The target was the pentapeptide repeat-containing protein from Micromonospora sp. CB01531.

Target sequence: MPFVDCVLTNATLTSCRLPNAVLRSCKLMGTELDACHLRGADLRGNDLAGIKAGLPNLAGVILAPDQLPDLADLAVTELGVTVAAPPPHG

Starting minibinder sequence: SDNSPTNEIIEVILEALQYMLEYPGFTKKDIIDFFDYAKELLENGVTDKETLRKKIKEFIEEKKKQ

Backbone model:
Amino acid sequence: MPFVDCVLTNATLTSCRLPNAVLRSCKLMGTELDACHLRGADLRGNDLAGIKAGLPNLAGVILAPDQLPDLADLAVTELGVTVAAPPPHG
Amino acid sequence: SDNSPTNEIIEVILEALQYMLEYPGFTKKDIIDFFDYAKELLENGVTDKETLRKKIKEFIEEKKKQ
């Protein structure tokens, strides 16, 4: 079932099962994914830049190459990678 | 299977991020550069999971030297 123009802004999706679903033009700013099953879902045509949590839930989804840079901030935030300015030396 | 060039990429990215977490000192810029590199790989037609792993590991090793 295609999901078009769904508004999920600031929503928390918990245990949603959308295998092989097609999402297009959905609003995902601030969206958190928790224990969702999205394998095979086609997420092309969505702005992913604002997803707040749940990068592992995207395993197995179909994306366009242009969408990958949009996931960088999510990875930094969720996986706890240190965001460091050069430490002061002195 | 080989549906779209991106089916395998998120899993390889997750593996790489776990690897990077074992090494303190990776910055936000390194993560941004990594995702840009992954995009470039897909644009160049690299969709094989093993090849993605090799190229991404090489990229991470180069970042460790900087």

Nothing was measured experimentally; all structures and outcomes were predicted by computation.

## Step 1: Positions 10 and 11

The substitutions I10->M and E11->D, in the binder's first helix, gave a design that ranked higher than the start. M10 kept isoleucine's contacts with target L58 and L63 but exchanged A59 for L71. Whereas E11 had only grazed target G60, the shorter D11 hydrogen-bonded to its backbone and formed a salt bridge with target R39. Either change could have supplied the gain. Both entered the template, the best design so far, on which each new step was made.

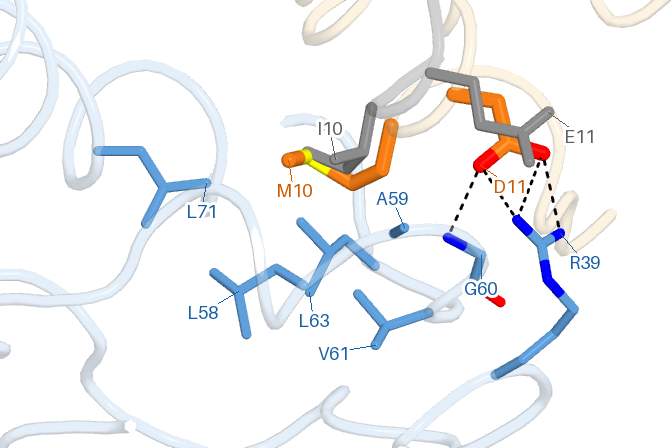
I10->M and E11->D, with old side chains in gray, new ones in orange, and target residues including R39, G60 and L71 in blue. The close-ups each come from a single predicted structure, whose polar contacts are dashed; the text goes by what most predictions agree on, which may be fewer bonds.

## Step 2: Positions 13 and 20

With I13->T and M20->L in the first helix, the design ranked far lower and was discarded. Binder I13 had rested against target L68, a contact the smaller, more polar threonine did not maintain. Neither side chain at position 20 engaged the target steadily. Lost hydrophobic packing was a plausible cause, although either substitution might also have disturbed the binder's fold.

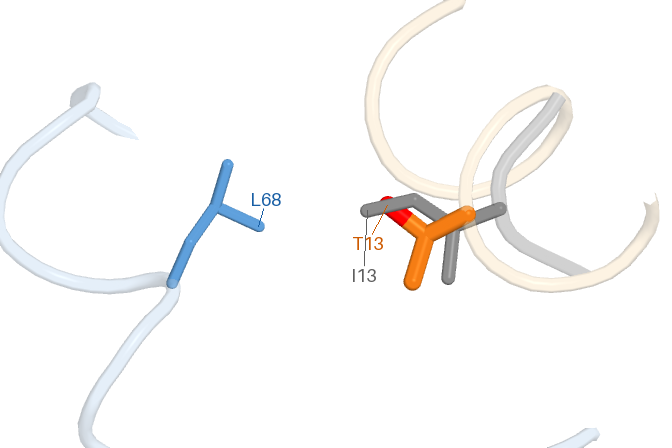
I13->T beside target L68.

## Step 3: Positions 9 and 21

Combining I9->V and L21->H left the ranking about level, and the template was retained. Near the beginning of the first helix, valine gave up a marginal contact with target L68. Toward its other end, histidine still lay against target L79 and V83, though no longer T82. Both positions appeared to tolerate some change.

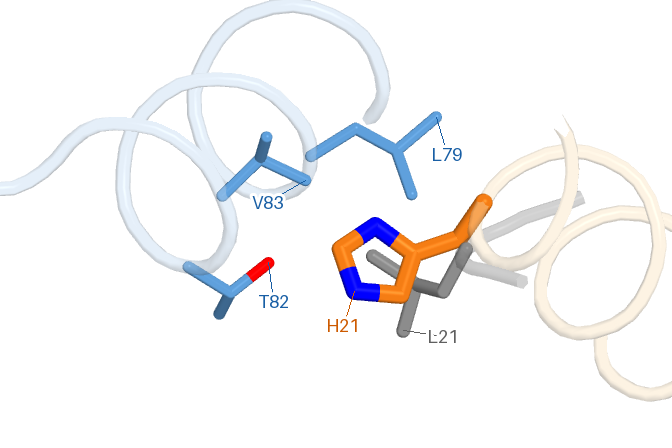
L21->H with target L79, T82 and V83.

## Step 4: Positions 35, 39 and 43

The second-helix substitutions F35->L, K39->M and E43->D ranked far lower and were dropped. The variant could not be placed reliably on the target, so its contacts were unknown. In the template, F35 lay against target L68, L71, A72 and A75, while K39 paired with target D66. Leucine offered less surface and methionine no charge, so both interactions may have suffered.

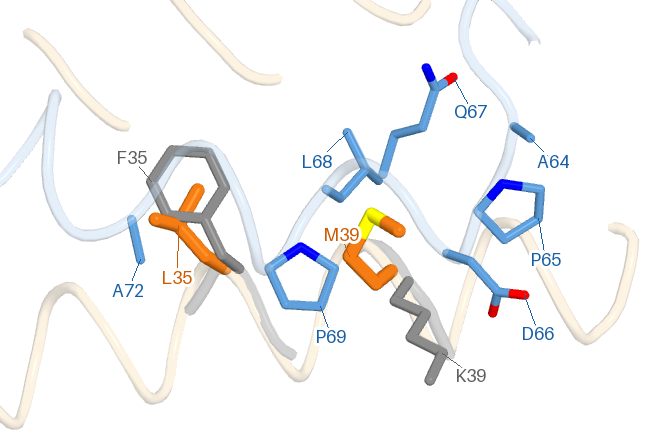
F35->L and K39->M laid onto the template's pose, near target P65, D66, L68, P69 and A72.

## Step 5: Positions 7, 14 and 17

A variant carrying N7->F, L14->V and L17->E in the first helix ranked lower and was not kept. F7 added target I62 to the existing G60 contact, and V14 preserved the packing against target L55, P56 and A59. Position 17 changed more: leucine had met target A75 and L79, whereas glutamate touched L55 and lay near the target's negatively charged E78. Repulsion and lost nonpolar packing offered the likeliest explanation, though L17->E was not tested alone.

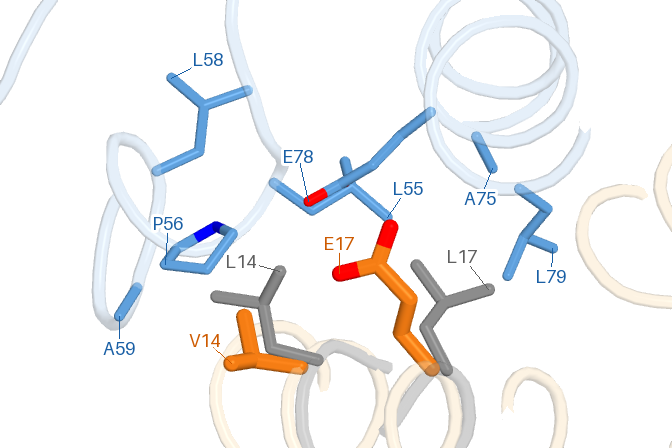
L14->V and L17->E among target L55, P56, A59, A75, E78 and L79.

## Step 6: Positions 11, 35 and 43

Together, D11->E, F35->M and E43->M ranked far lower, leaving the template unchanged. Binder E11 retained the salt bridge to target R39 but lost the hydrogen bond to G60, suggesting that aspartate's length fitted better. M35 no longer reached target A75, while M43 stayed against target P65 without an acidic group near D66. Elsewhere, binder L14 and L17 lost target P56 and L79, respectively, so the cost may have been spread across both helices.

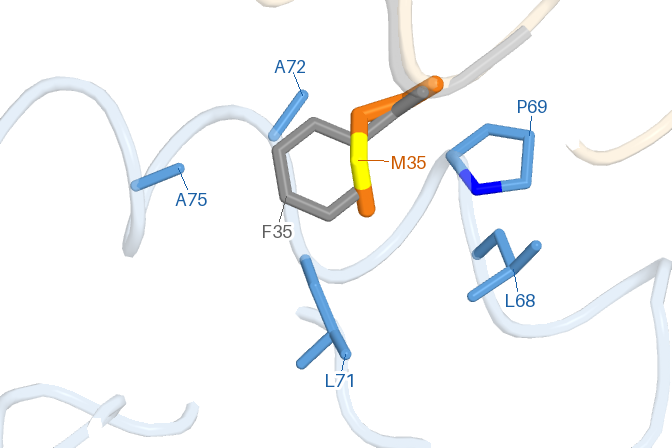
F35->M facing target L68, P69, L71, A72 and A75.

## Step 7: Positions 10, 39 and 42

Next came M10->V, K39->Y and L42->M, which ranked far lower and were set aside. No dependable model of the complex emerged. Valine may have been too short to span target L58, L63 and L71 as M10 had, and tyrosine could not reproduce lysine's salt bridge to target D66. Whether methionine could replace binder L42 against target P65 and L68 remained unresolved.

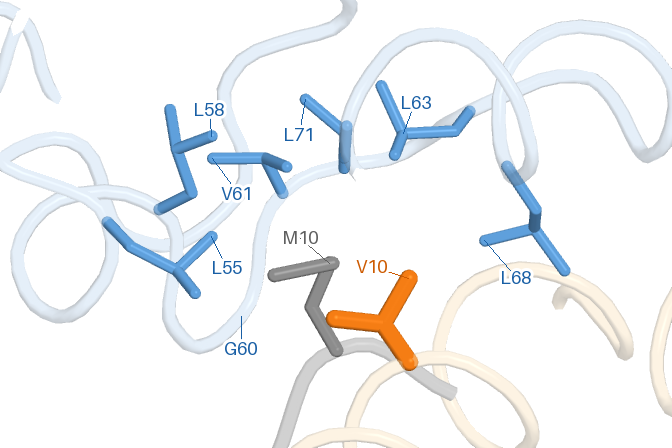
M10->V with nearby target residues, including L58, L63 and L71.

## Step 8: Positions 39 and 42

After K39->P and L42->S, the design ranked far lower than the template and was rejected. Proline touched target P65, L68 and P69 but lacked the salt bridge to D66. Serine kept target P65 and lost L68, and binder L17 parted from target A75. Because proline lacks the backbone amide hydrogen used in helical hydrogen bonding, distortion of the second helix may have compounded these losses.

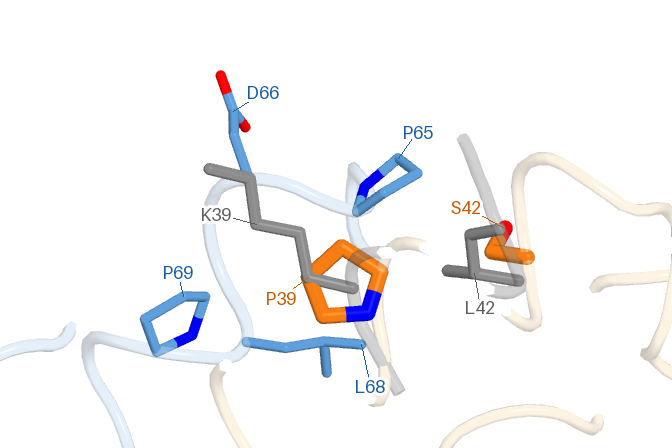
K39->P and L42->S opposite target P65, D66, L68 and P69.

## Step 9: Positions 5, 9 and 21

The combination of P5->Y, I9->V and L21->K ranked about the same as the template and did not replace it. In the binder's opening loop, tyrosine brushed target I62 and L63, where proline had made no lasting contact. V9 again lost the faint contact with target L68, K21 kept target L79 but not T82 or V83, and binder M10 lost target L63. As in step 3, positions 9 and 21 seemed permissive, although opposing effects could have cancelled.

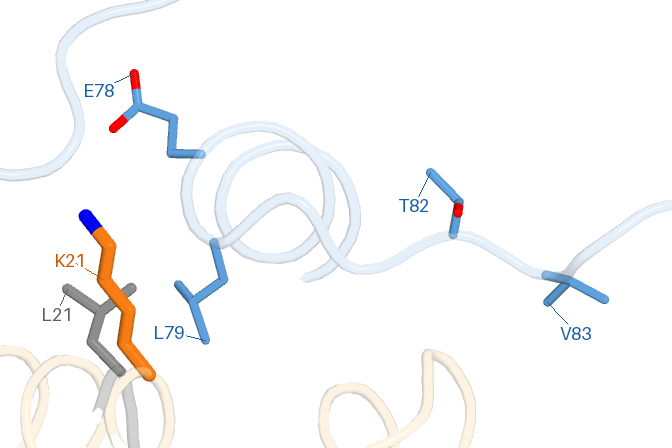
L21->K near target E78, L79, T82 and V83.

## Step 10: Positions 10 and 14

Introducing M10->Q and L14->I sent the design far lower in the ranking, and neither was retained. Its position on the target was too uncertain to assign contacts. In the template, these first-helix residues together covered target L55, P56, L58, A59, L63 and L71. A polar amide probably suited that nonpolar surface poorly, and isoleucine's branching near the backbone may also have altered the fit.

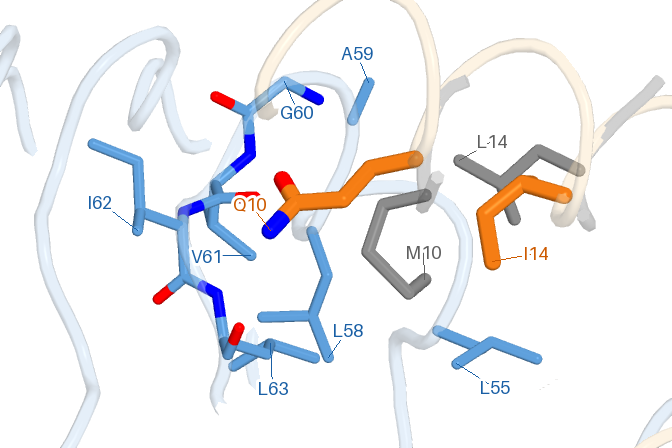
M10->Q and L14->I superimposed on the template's pose, with target L55, L58, A59 and L63.

## Step 11: Positions 14, 21 and 35

The variant with L14->M, L21->F and F35->W ranked far lower, so the template stood. All the new side chains were hydrophobic, yet no reliable binding arrangement was predicted. Tryptophan may have been too bulky for phenylalanine's place against target L68, L71, A72 and A75, but the first-helix changes could also have been responsible. Hydrophobicity alone was apparently insufficient.

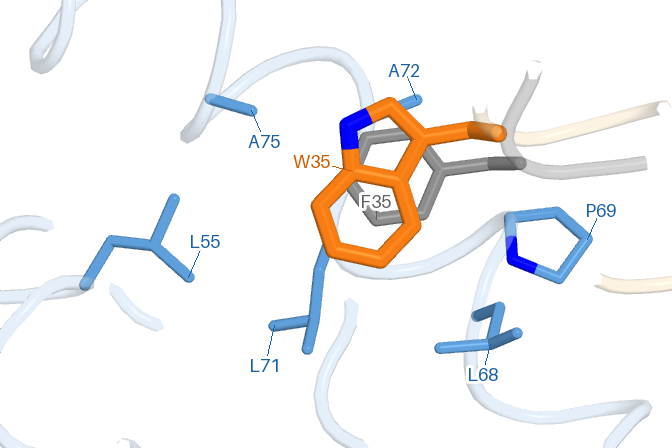
F35->W amid target L55, L68, L71, A72 and A75.

## Step 12: Positions 6, 35 and 42

With T6->M, F35->L and L42->I, the binder ranked lower and was not carried forward. Loop residue M6 settled against target I62, which threonine had only skimmed, but L35 lost target A75 and I42 lost target L68. Binder M10, L14 and L17 also separated from target L71, P56 and L79, respectively. A new salt bridge between binder K28 and target D73 seemingly could not offset the reduced packing.

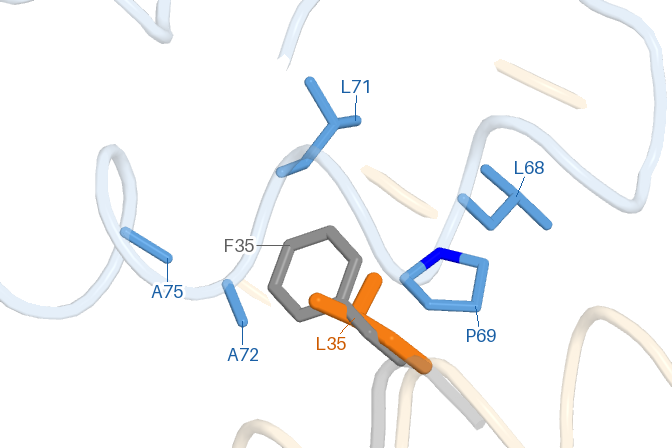
F35->L alongside target L68, P69, L71, A72 and A75.

## Step 13: Positions 4, 5 and 43

The combination of S4->P, P5->Y and E43->L ranked higher and became the template. Like serine before it, P4 made no persistent target contact. Y5 now lay against target P65, and L43 kept glutamate's contact with that proline while removing a negative charge near target D66. Binder N3 gained target R44, although binder M10, I13 and L14 lost target L63, L68 and P56, respectively.

Better packing around target P65 and relief of repulsion were plausible causes, but neither was isolated. Y5 had brought no net gain in step 9, and an uncharged residue at position 43 had not rescued step 6.

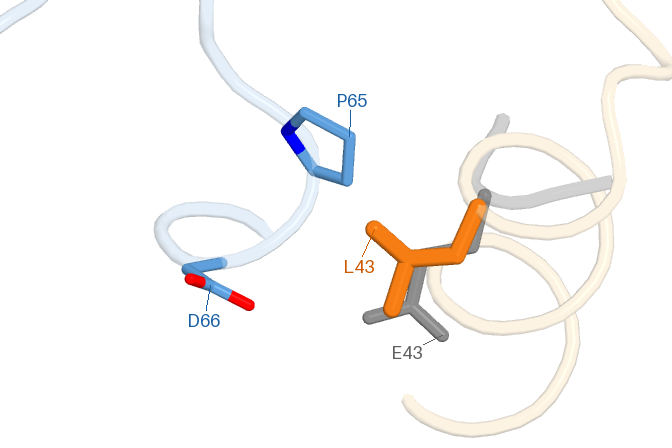
E43->L next to target P65 and D66.

## Step 14: Positions 32 and 36

In the second helix, I32->R and D36->N ranked lower than the new template and were dropped. R32 and N36 made fuller contact with target A72 and P69, respectively, than their predecessors had, so the local contacts did not explain the decline. It may instead have reflected distant changes, since binder N3 lost target R44 and binder M10 lost target L71.

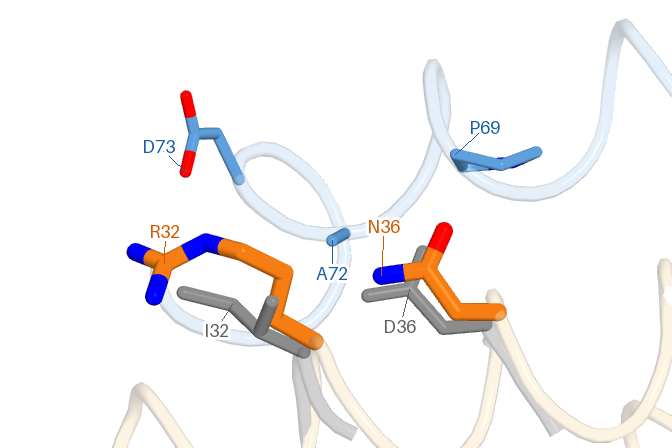
I32->R and D36->N with target P69, A72 and D73.

## Step 15: Positions 14, 35 and 42

A design bearing L14->K, F35->S and L42->I ranked far lower and was discarded. Its placement on the target could not be established. Lysine put a charge where binder L14 had met target L55 and A59, and serine removed the ring that had covered target L68, L71, A72 and A75. Both seemed more disruptive than exchanging leucine for isoleucine beside target P65, though their effects could not be separated.

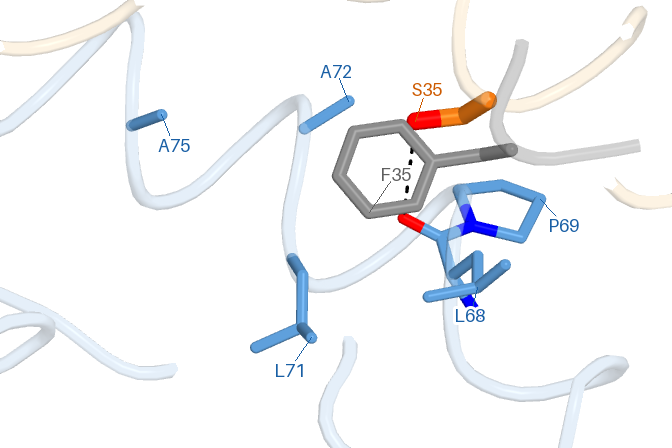
F35->S across from target L68, P69, L71, A72 and A75.

## Step 16: Positions 26, 32 and 42

The substitutions F26->P, I32->R and L42->V ranked far lower, and the template was kept. Binder loop residue P26 made a new, glancing contact with target T82, R32 formed a salt bridge with target D73, and V42 still met target P65. Binder N3 again lost target R44. These contacts hardly accounted for so large a fall; replacing bulky hydrophobic residues may have weakened the binder's own core.

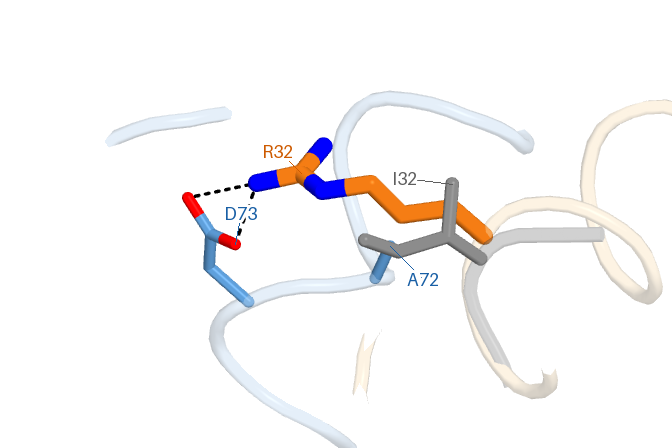
I32->R near target A72 and D73.

## The resulting design

The best design came from step 13 and carried S4->P, P5->Y, I10->M, E11->D and E43->L. It ranked far higher than the start, and its confidently predicted interface included a hydrogen bond between binder N3 and target R44.

Final sequence: SDNPYTNEIMDVILEALQYMLEYPGFTKKDIIDFFDYAKELLLNGVTDKETLRKKIKEFIEEKKKQ

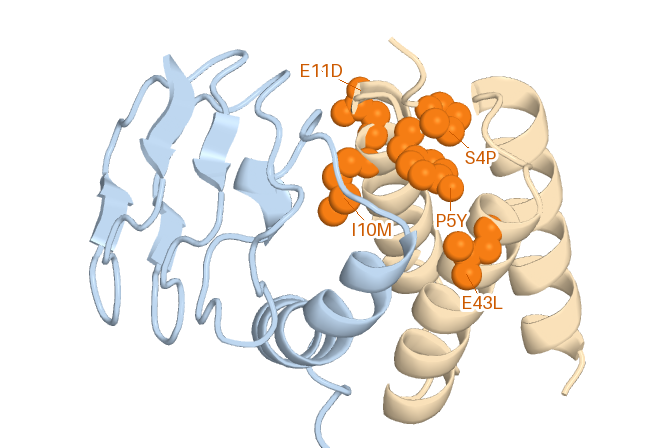
The whole final complex, with the target in pale blue, the binder in pale orange, and side chains that differ from the start as orange spheres.

The predictions favored a binder whose two helices presented closely fitted hydrophobic side chains. On the first, M10 met target L58, V61 and L71, L14 met target L55 and A59, and L17 met target L79. On the second, K28 and I31 lay against target V76, and F35 covered target L68, L71, A72 and A75. L42 and L43 joined the loop's Y5 around target P65. Every variant that replaced binder L14, F35, K39 or L42 ranked lower, although always in company with other substitutions.

Around this surface, the favored charges complemented the target: a short acidic side chain at binder position 11 for target R39 and the G60 backbone, and lysine at binder position 39 for target D66. Binder positions 9 and 21 appeared the most accommodating. The predictions argued against polar residues at binder positions 10, 13, 14, 17 and 35, acidic groups near target D66 or E78, and proline within the second helix. Additional salt bridges to target D73 did not rescue variants that also replaced the binder's established hydrophobic side chains.